# An antibody Fv at the helical glutamate of a SUMO-like protein

A glutamate projected from a helix of the small ubiquitin-related modifier 3-like protein of Rhopalosiphum, just ahead of a short glycine-containing loop. This helix and loop formed the centre of the site addressed by a designed antibody Fv.

Target sequence: MENILNWRHILRSLRNKKVPSEQITLKVLGQDNRVMQFKIGKITQLSKMMSAYCENTGIAYNSVRFRFDGQPVNTIDTPASLKLKEGDIIEVFQQQTGG

Starting Fv: VH: DVQLQESGPSLVKPSQTLSLTCSVTGDSVSEGVWSWIRKFPGNRLEYMGYVNYSGSTYYNPSLKSRISITRDTSKNQYYLDLNSVTTEDTATYYCANFTGVYWGQGTLVTVSA VL: DIVLTQSPATLSVTPGNSVSLSCRASQSVRFLLHWYQQKSHESPRLLIKYADTRMSGIPSRFRGRGRGTRFRLSINSVETEDFGMYFCQQGYSLPKTFGGGTKLEIK

A model of the two together, with the target as the first chain:
């Protein structure tokens, strides 16, 4: 199993103004084989999770791309729009690698 | 719970190396991303760089090869070394986590002959 | 580097009145624009993260808005403890950069 960073701090940093009634846990897998978990509302834009990942790893947001099942994750995508399920993995790649 | 505190000399002579320590309590330096930021006279803030949980670093290109940021996980500290200082390096130096939630109190370093 | 331009440089206000501070980025930073308050002899205090998200303990009179290149921080009914410097900061690219600040002072 991949190492899990201290995700409690990461979850607190995603502070939502509204607490969605339906949430799922997603895993973000970095190229360093570390996994970070996020609990996110099904209608919350994934860009918030992606920016929180960057902030907690020191990565510039514009230096990476995020993919789910080979497809790019766009700024307007939500867990609902991509039909994500509990425990699904989103992968992070360097922008220059092409993926 | 998380507290950061800078320590080091308040006066450094030109051409010398400015060396500062950030002591962290309430969190582990081996986890997270830990930054140095400075504020010049006149209220200009400059992000200097970080050391992360794997020991990897980022340095602002504006500091070129003058900067080094290191850590000692057994002491729960991280450090700033800025080589070949001039009077233009006079500033208040802060340690902070990368998210900007936790900051040290700041330490004024004056570079003067 | 992404340049952040804050205006006005100084804003004089009578307590109880409302103000709005501007931050403009030289290129899009999407929603990755954050606001700090710094009072004399204190460290910066993170007020708003991700353009519009208030940090824990920040009064509701502080409100952020904006996306892309134009952002504003509003303070409704300024209180005496609100006087000081305000900085915007972008987290979209490295290095992180700060605006030049707006000084909020008593009129």
């Amino acid at each position: 199993m991949e190492n899990i960073l201290n995700w409690r701090h990461i979850l607190r940093s995603l502070r939502n103004k509204k607490v969605p009634s339906e949430q799922i846990t997603l895993k973000v897998l970095g190229q360093d084989n570390r996994v970070m978990q996020f609990k996110i509302g099904k209608i919350t834009q994934l860009s918030k999770m992606m920016s929180a990942y960057c902030e907690n790893t020191g990565i510039a947001y514009n230096s990476v791309r995020f993919r789910f099942d080979g497809q790019p994750v766009n700024t307007i995508d939500t867990p609902a729009s991509l039909k994500l399920k509990e425990g699904d993995i989103i992968e992070v790649f360097q922008q220059q690698t092409g993926g | 719970d998380v507290q950061l505190q800078e320590s080091g000399p308040s006066l450094v002579k030109p051409s010398q190396t400015l060396s500062l320590t950030c002591s962290v309590t309430g969190d582990s330096v081996s986890e997270g991303v830990w930054s140095w930021i400075r504020k010049f006279p006149g209220n200009r803030l400059e992000y200097m760089g970080y050391v992360n949980y794997s020991g990897s670093t980022y340095y602002n290109p504006s500091l070129k090869s003058r900067i080094s940021i290191t850590r000692d996980t057994s002491k729960n500290q991280y450090y700033l070394d800025l080589n070949s200082v001039t009077t233009e390096d006079t500033a208040t130096y802060y340690c902070a986590n990368f998210t900007g939630v936790y900051w040290g109190q700041g330490t004024l370093v004056t570079v003067s002959a | 580097d992404i340049v952040l331009t804050q205006s006005p440089a100084t804003l004089s206000v009578t307590p109880g009145n409302s103000v709005s501070l501007s931050c403009r980025a030289s290129q899009s930073v999407r929603f990755l624009l954050h606001w700090y308050q710094q009072k004399s002899h204190e460290s910066p205090r993170l007020l708003i993260k991700y353009a519009d998200t208030r940090m824990s303990g920040i009064p509701s009179r502080f409100r952020g808005r904006g996306r892309g290149t134009r952002f504003r921080l509003s303070i409704n009914s300024v209180e005496t403890e609100d006087f000081g410097m305000y900085f915007c900061q972008q987290g979209y690219s490295l290095p992180k950069t700060f605006g030049g600040g707006t000084k909020l002072e008593i009129k």

All structures and binding effects described here were computed, and only experiment could confirm them. Fv residues carry the label VH or VL and are numbered sequentially along each chain, without an antibody numbering scheme. Each variant was compared with the baseline, meaning the best design up to that point.

## The helix face and the neighbouring VH loop

With VL K49S, the predicted affinity of the Fv for the target fell. The lysine, a framework residue just before CDR-L2, had formed a salt bridge with the helical glutamate, target E55. Serine is uncharged and much shorter, and the variant could not be placed on the target with confidence. Loss of the charge pair was the likely cause, and the lysine stayed.

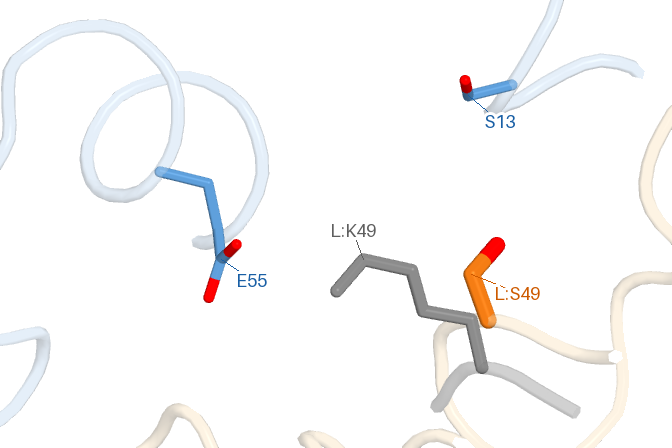
The VL K49S site is shown with target S13 and E55, with the old side chain in gray, the new one in orange and target residues in blue. Only one of the repeated predictions is pictured each time, with dashes for its possible hydrogen bonds; the text follows the consensus of the predictions, so the two can differ.

The VH E31D variant, modelled in complex with the target, was a weaker binder. This CDR-H1 glutamate had made no consistent contact with the target, yet shortening it by one methylene left the binding mode uncertain. The contacts did not explain the result, and the substitution was dropped.

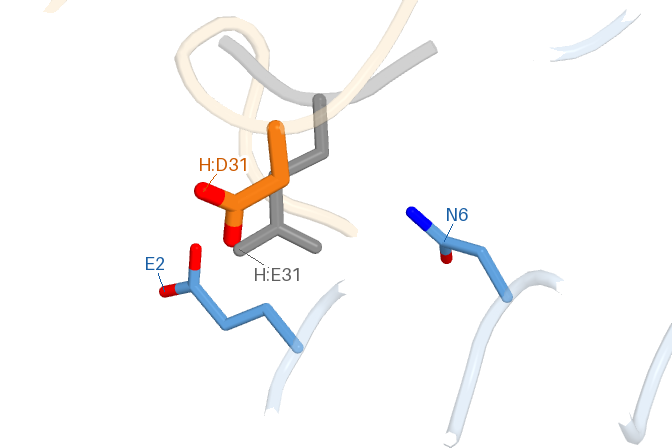
The VH E31D site is shown with target E2 and N6.

## The aromatic residues around the helix end

All told, the VH Y53G variant was predicted to bind more weakly. The CDR-H2 tyrosine had hydrogen-bonded to target D32 and rested against target R34 and T57. With glycine, no reliable complex emerged. Removing the side chain presumably cost both the polar contact and the packing surface, and it may also have loosened the loop.

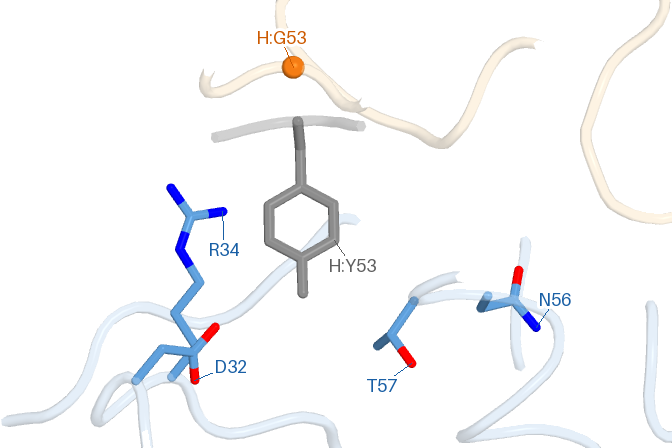
The VH Y53G variant is laid onto the earlier design's pose, beside target D32, R34, N56 and T57.

When introduced into the starting Fv, VH F98L impaired computed binding. The CDR-H3 phenylalanine had lain against target E55 and G58, where the helix gave way to the loop. A glycine leaves its backbone exposed, which can suit a flat ring. The smaller, branched leucine gave no well-defined complex, suggesting that hydrophobicity alone was insufficient here.

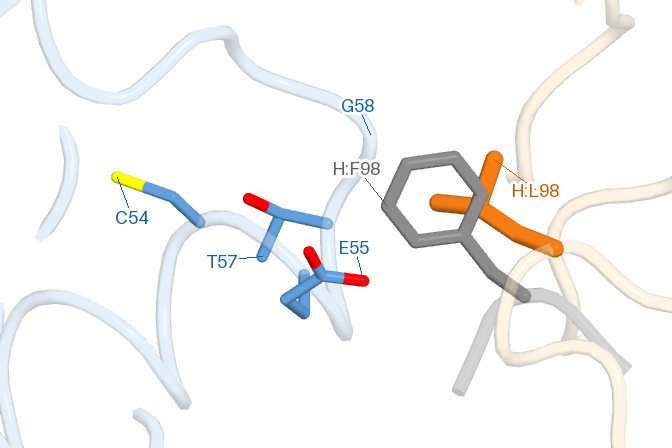
The VH F98L site is shown with target C54, E55, T57 and G58.

Per the model, VH Y53H impaired recognition of the target. Histidine retained a ring and the capacity for hydrogen bonding, but no dependable arrangement replaced the tyrosine's contacts with target D32, R34 and T57. The smaller, more polar imidazole may have been unable to span the same surface.

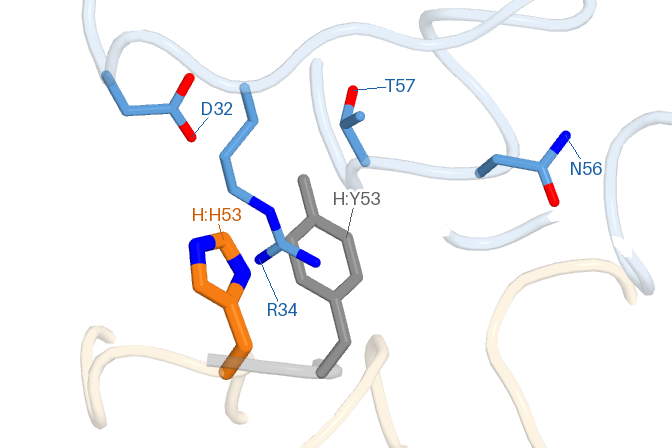
The VH Y53H site is shown with target D32, R34, N56 and T57.

With VL Y92L, the expected affinity declined. This CDR-L3 tyrosine had packed against target Y61 and N62 while its backbone hydrogen-bonded to theirs. Leucine has the same backbone groups, but the variant's position on the target was unresolved, so the ring may have helped to seat that pairing. The starting Fv remained the baseline.

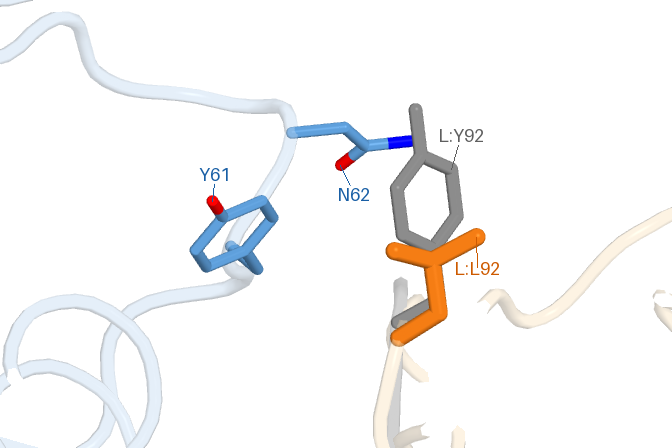
The VL Y92L site is shown with target Y61 and N62.

## The base of CDR-H3 and the tip of CDR-H2

The VH V101G variant was a stronger binder in the modelled complex, and it became the baseline. Neither valine nor glycine at this CDR-H3 position touched the target consistently, and the changes appeared elsewhere. VH N52 gained a hydrogen bond to the backbone of target T57, and VL Y50 gained one to target E55, while VH F98 lost its packing against target E55 and G58. Replacing a β-branched residue with flexible glycine plausibly allowed the short loop, and the Fv around it, to settle differently.

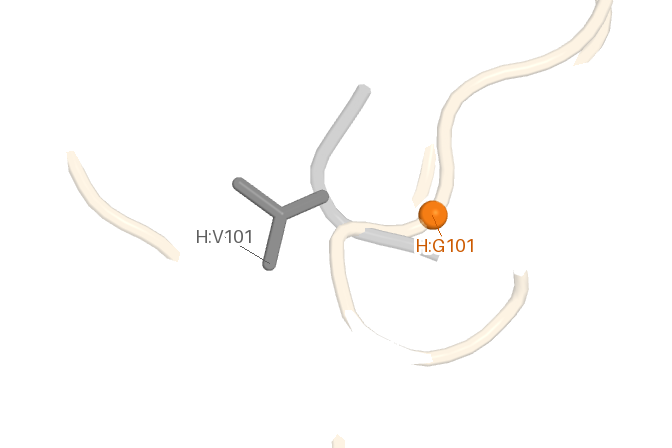
The VH V101G site is shown, with no target residue near enough to be drawn.

On this baseline, the VH Y53F variant was computed to bind more weakly. The tyrosine now lay against target W7, R34 and T57, whereas phenylalanine yielded no trustworthy placement. Only the hydroxyl had been removed, but the baseline no longer showed the hydrogen bond to target D32, so that bond could not readily account for the loss. With glycine and histidine also disfavored, the position appeared to prefer the complete phenol.

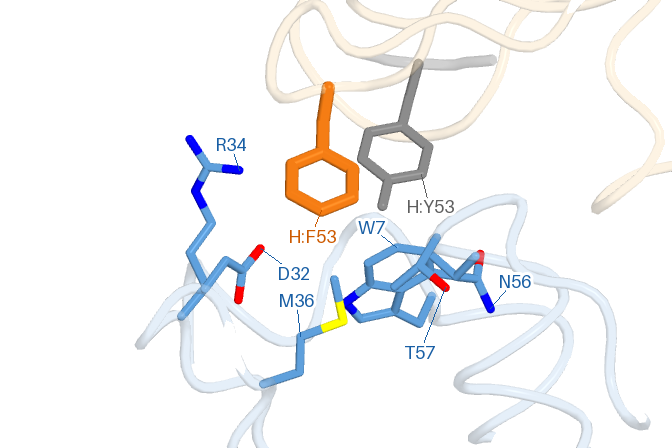
The VH Y53F site is shown with target W7, D32, R34, M36, N56 and T57.

## The VL rim

When introduced into CDR-L2, VL R54H had essentially no effect on predicted binding. The arginine had only grazed target K17, and histidine made no lasting contact. So marginal an encounter probably contributed little in either direction, and the baseline kept its arginine.

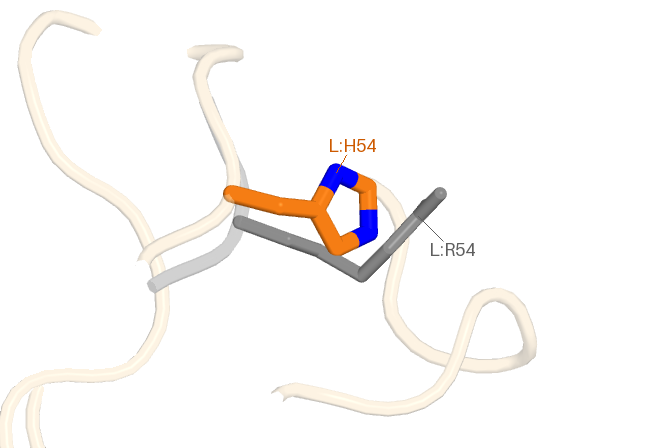
The VL R54H site is shown, with no target residue close enough to appear.

Per the model, VL T53Y severely impaired recognition. This CDR-L2 threonine had just brushed target K17 and K48, and with tyrosine the Fv had no clearly defined position on the target. The large ring may have crowded the lysines or disturbed its own loop. Light contact evidently did not guarantee tolerance of a bulkier residue, and threonine was retained.

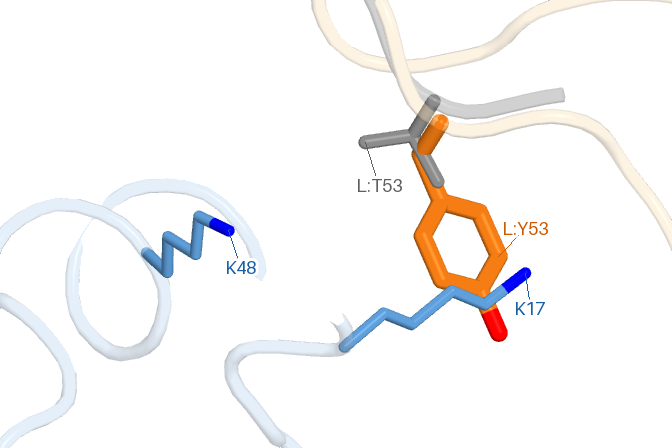
The VL T53Y site is shown with target K17 and K48.

With VL R30S, the predicted affinity rose sharply. The CDR-L1 arginine had made only glancing contact with target Y61 and T75, and serine made no steady contact, so no new interaction explained the gain. One possibility was that a long cationic side chain, lacking an acidic partner, had been a liability near a surface that included target K48. The substitution joined VH V101G in the baseline.

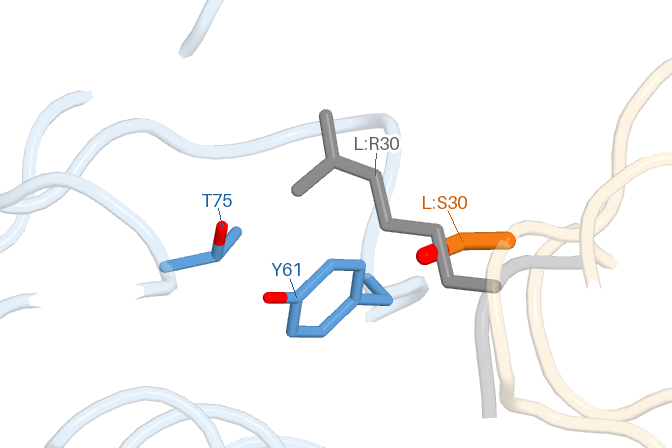
The VL R30S site is shown with target Y61 and T75.

## The CDR-L3 backbone pairing and the CDR-H1 edge

The VL Y92L variant, modelled again on this new baseline, was once more a weaker binder. This time the complex was well defined, and leucine preserved both the backbone hydrogen bonds and the packing with target Y61 and N62. The pairing therefore did not strictly require tyrosine. Its advantage in both backgrounds may have come from the broader surface of the ring, and it was kept.

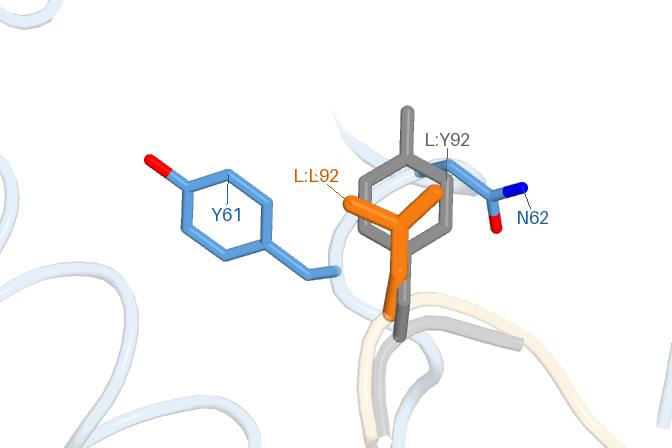
The VL Y92L substitution is shown beside target Y61 and N62.

All told, the VH E31K variant was expected to bind much as the baseline did. The glutamate had by now come to rest against target W7, and lysine gave up that contact without forming another. Tolerance of a charge reversal suggested that neither the negative charge nor this packing mattered much. It also left the earlier loss with aspartate, seen on a different baseline, unexplained. Glutamate stayed in place.

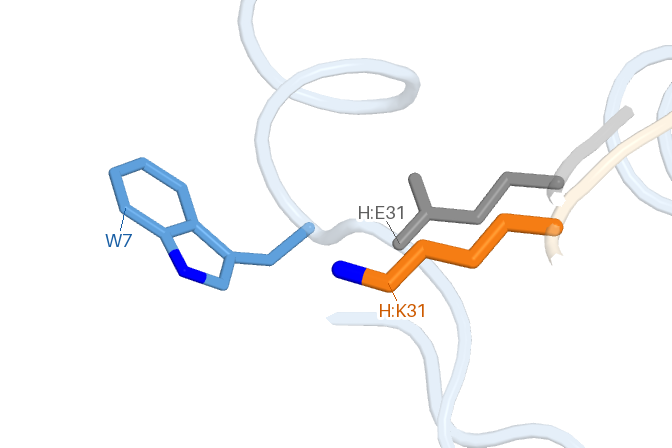
The VH E31K site is shown with target W7.

## The VL rings along the helix

When introduced into CDR-L2, VL Y50N improved computed binding, and it was carried forward. The tyrosine had packed against target S51 and hydrogen-bonded to target E55, whereas asparagine merely skimmed S51. In exchange, VH T99 gained a hydrogen bond to the backbone of target E55, and VL F31 gained packing against target Y61. The smaller side chain probably let other parts of the Fv fit more closely, which outweighed the contacts it surrendered.

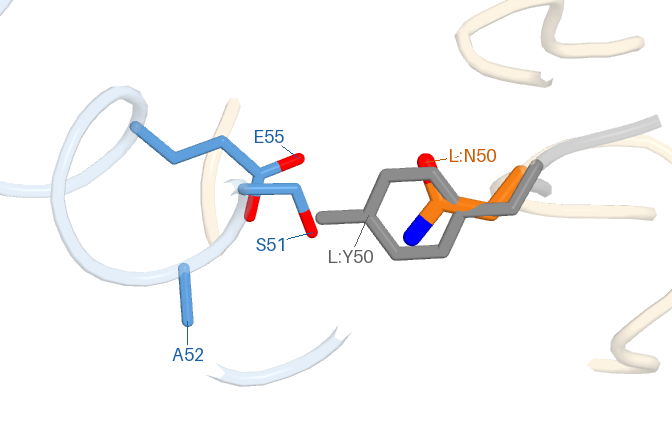
The VL Y50N site is shown with target S51, A52 and E55.

Per the model, VL F31L greatly weakened recognition and was not adopted. The CDR-L1 phenylalanine had spanned target S47, S51 and Y61, while leucine held no stable contact with the target. The adjacent VL L32 picked up packing against target S51, but this did not compensate. The reach and flat face of the ring seemed necessary to cover the small serines and meet the target tyrosine at once.

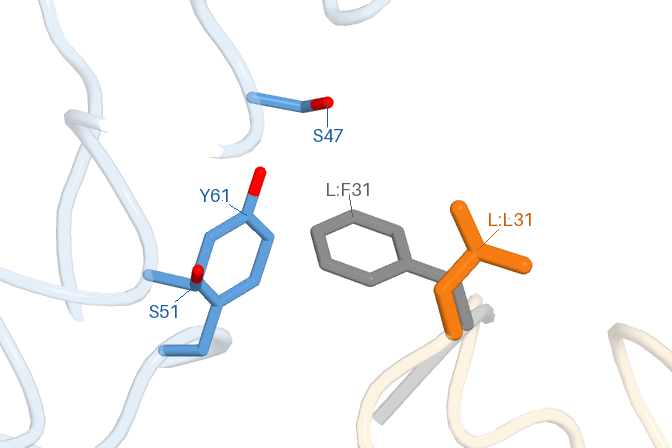
The VL F31L site is shown with target S47, S51 and Y61.

## The assembled interface

The best design combined VH V101G, VL R30S and VL Y50N, and it was predicted to bind far better than the starting Fv.

Final Fv: VH: DVQLQESGPSLVKPSQTLSLTCSVTGDSVSEGVWSWIRKFPGNRLEYMGYVNYSGSTYYNPSLKSRISITRDTSKNQYYLDLNSVTTEDTATYYCANFTGGYWGQGTLVTVSA VL: DIVLTQSPATLSVTPGNSVSLSCRASQSVSFLLHWYQQKSHESPRLLIKNADTRMSGIPSRFRGRGRGTRFRLSINSVETEDFGMYFCQQGYSLPKTFGGGTKLEIK

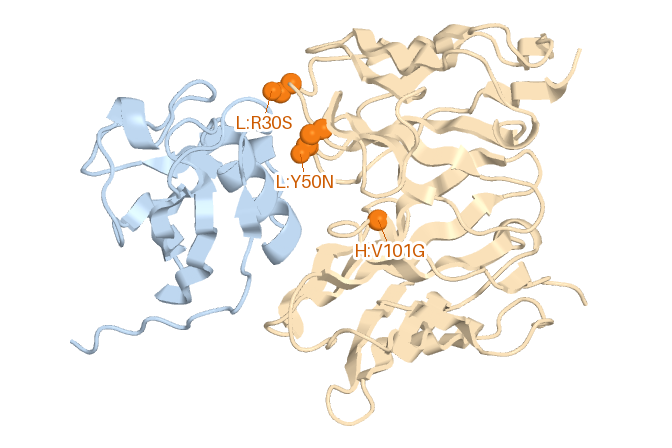
The whole final complex is shown with the target in pale blue, the Fv in pale orange and the side chains that differ from the start as orange spheres.

The predictions favored a binder that met target E55 with a long, positive side chain, the lysine at VL 49. They also favored particular aromatic residues: phenylalanine at VL 31 across target S47, S51 and Y61, tyrosine at VL 92 against target Y61 and N62, and tyrosine at VH 53 against target R34 and T57.

The backbone at the end of the target helix offered further attachment, with VH T99, VH N52 and VH Y50 hydrogen-bonded to target E55, T57 and G58, respectively. VH V33 covered target N56 to G58, VL L94 met target A60, and VL L32 met target Y61. These Fv positions were never varied, so their side-chain preferences remained untested.

Around this core, the predictions favored smaller residues that made little or no contact themselves: glycine at VH 101, serine at VL 30 and asparagine at VL 50. They disfavored losing the salt bridge, putting leucine in place of the rings at VL 31, VL 92 or VH 98, trimming the phenol at VH 53, and adding a bulky ring at VL 53. Aspartate at VH 31 was also unfavorable in the starting Fv. In the models, this target was best served by a charge pair and well-seated rings, with less bulk at selected positions around them.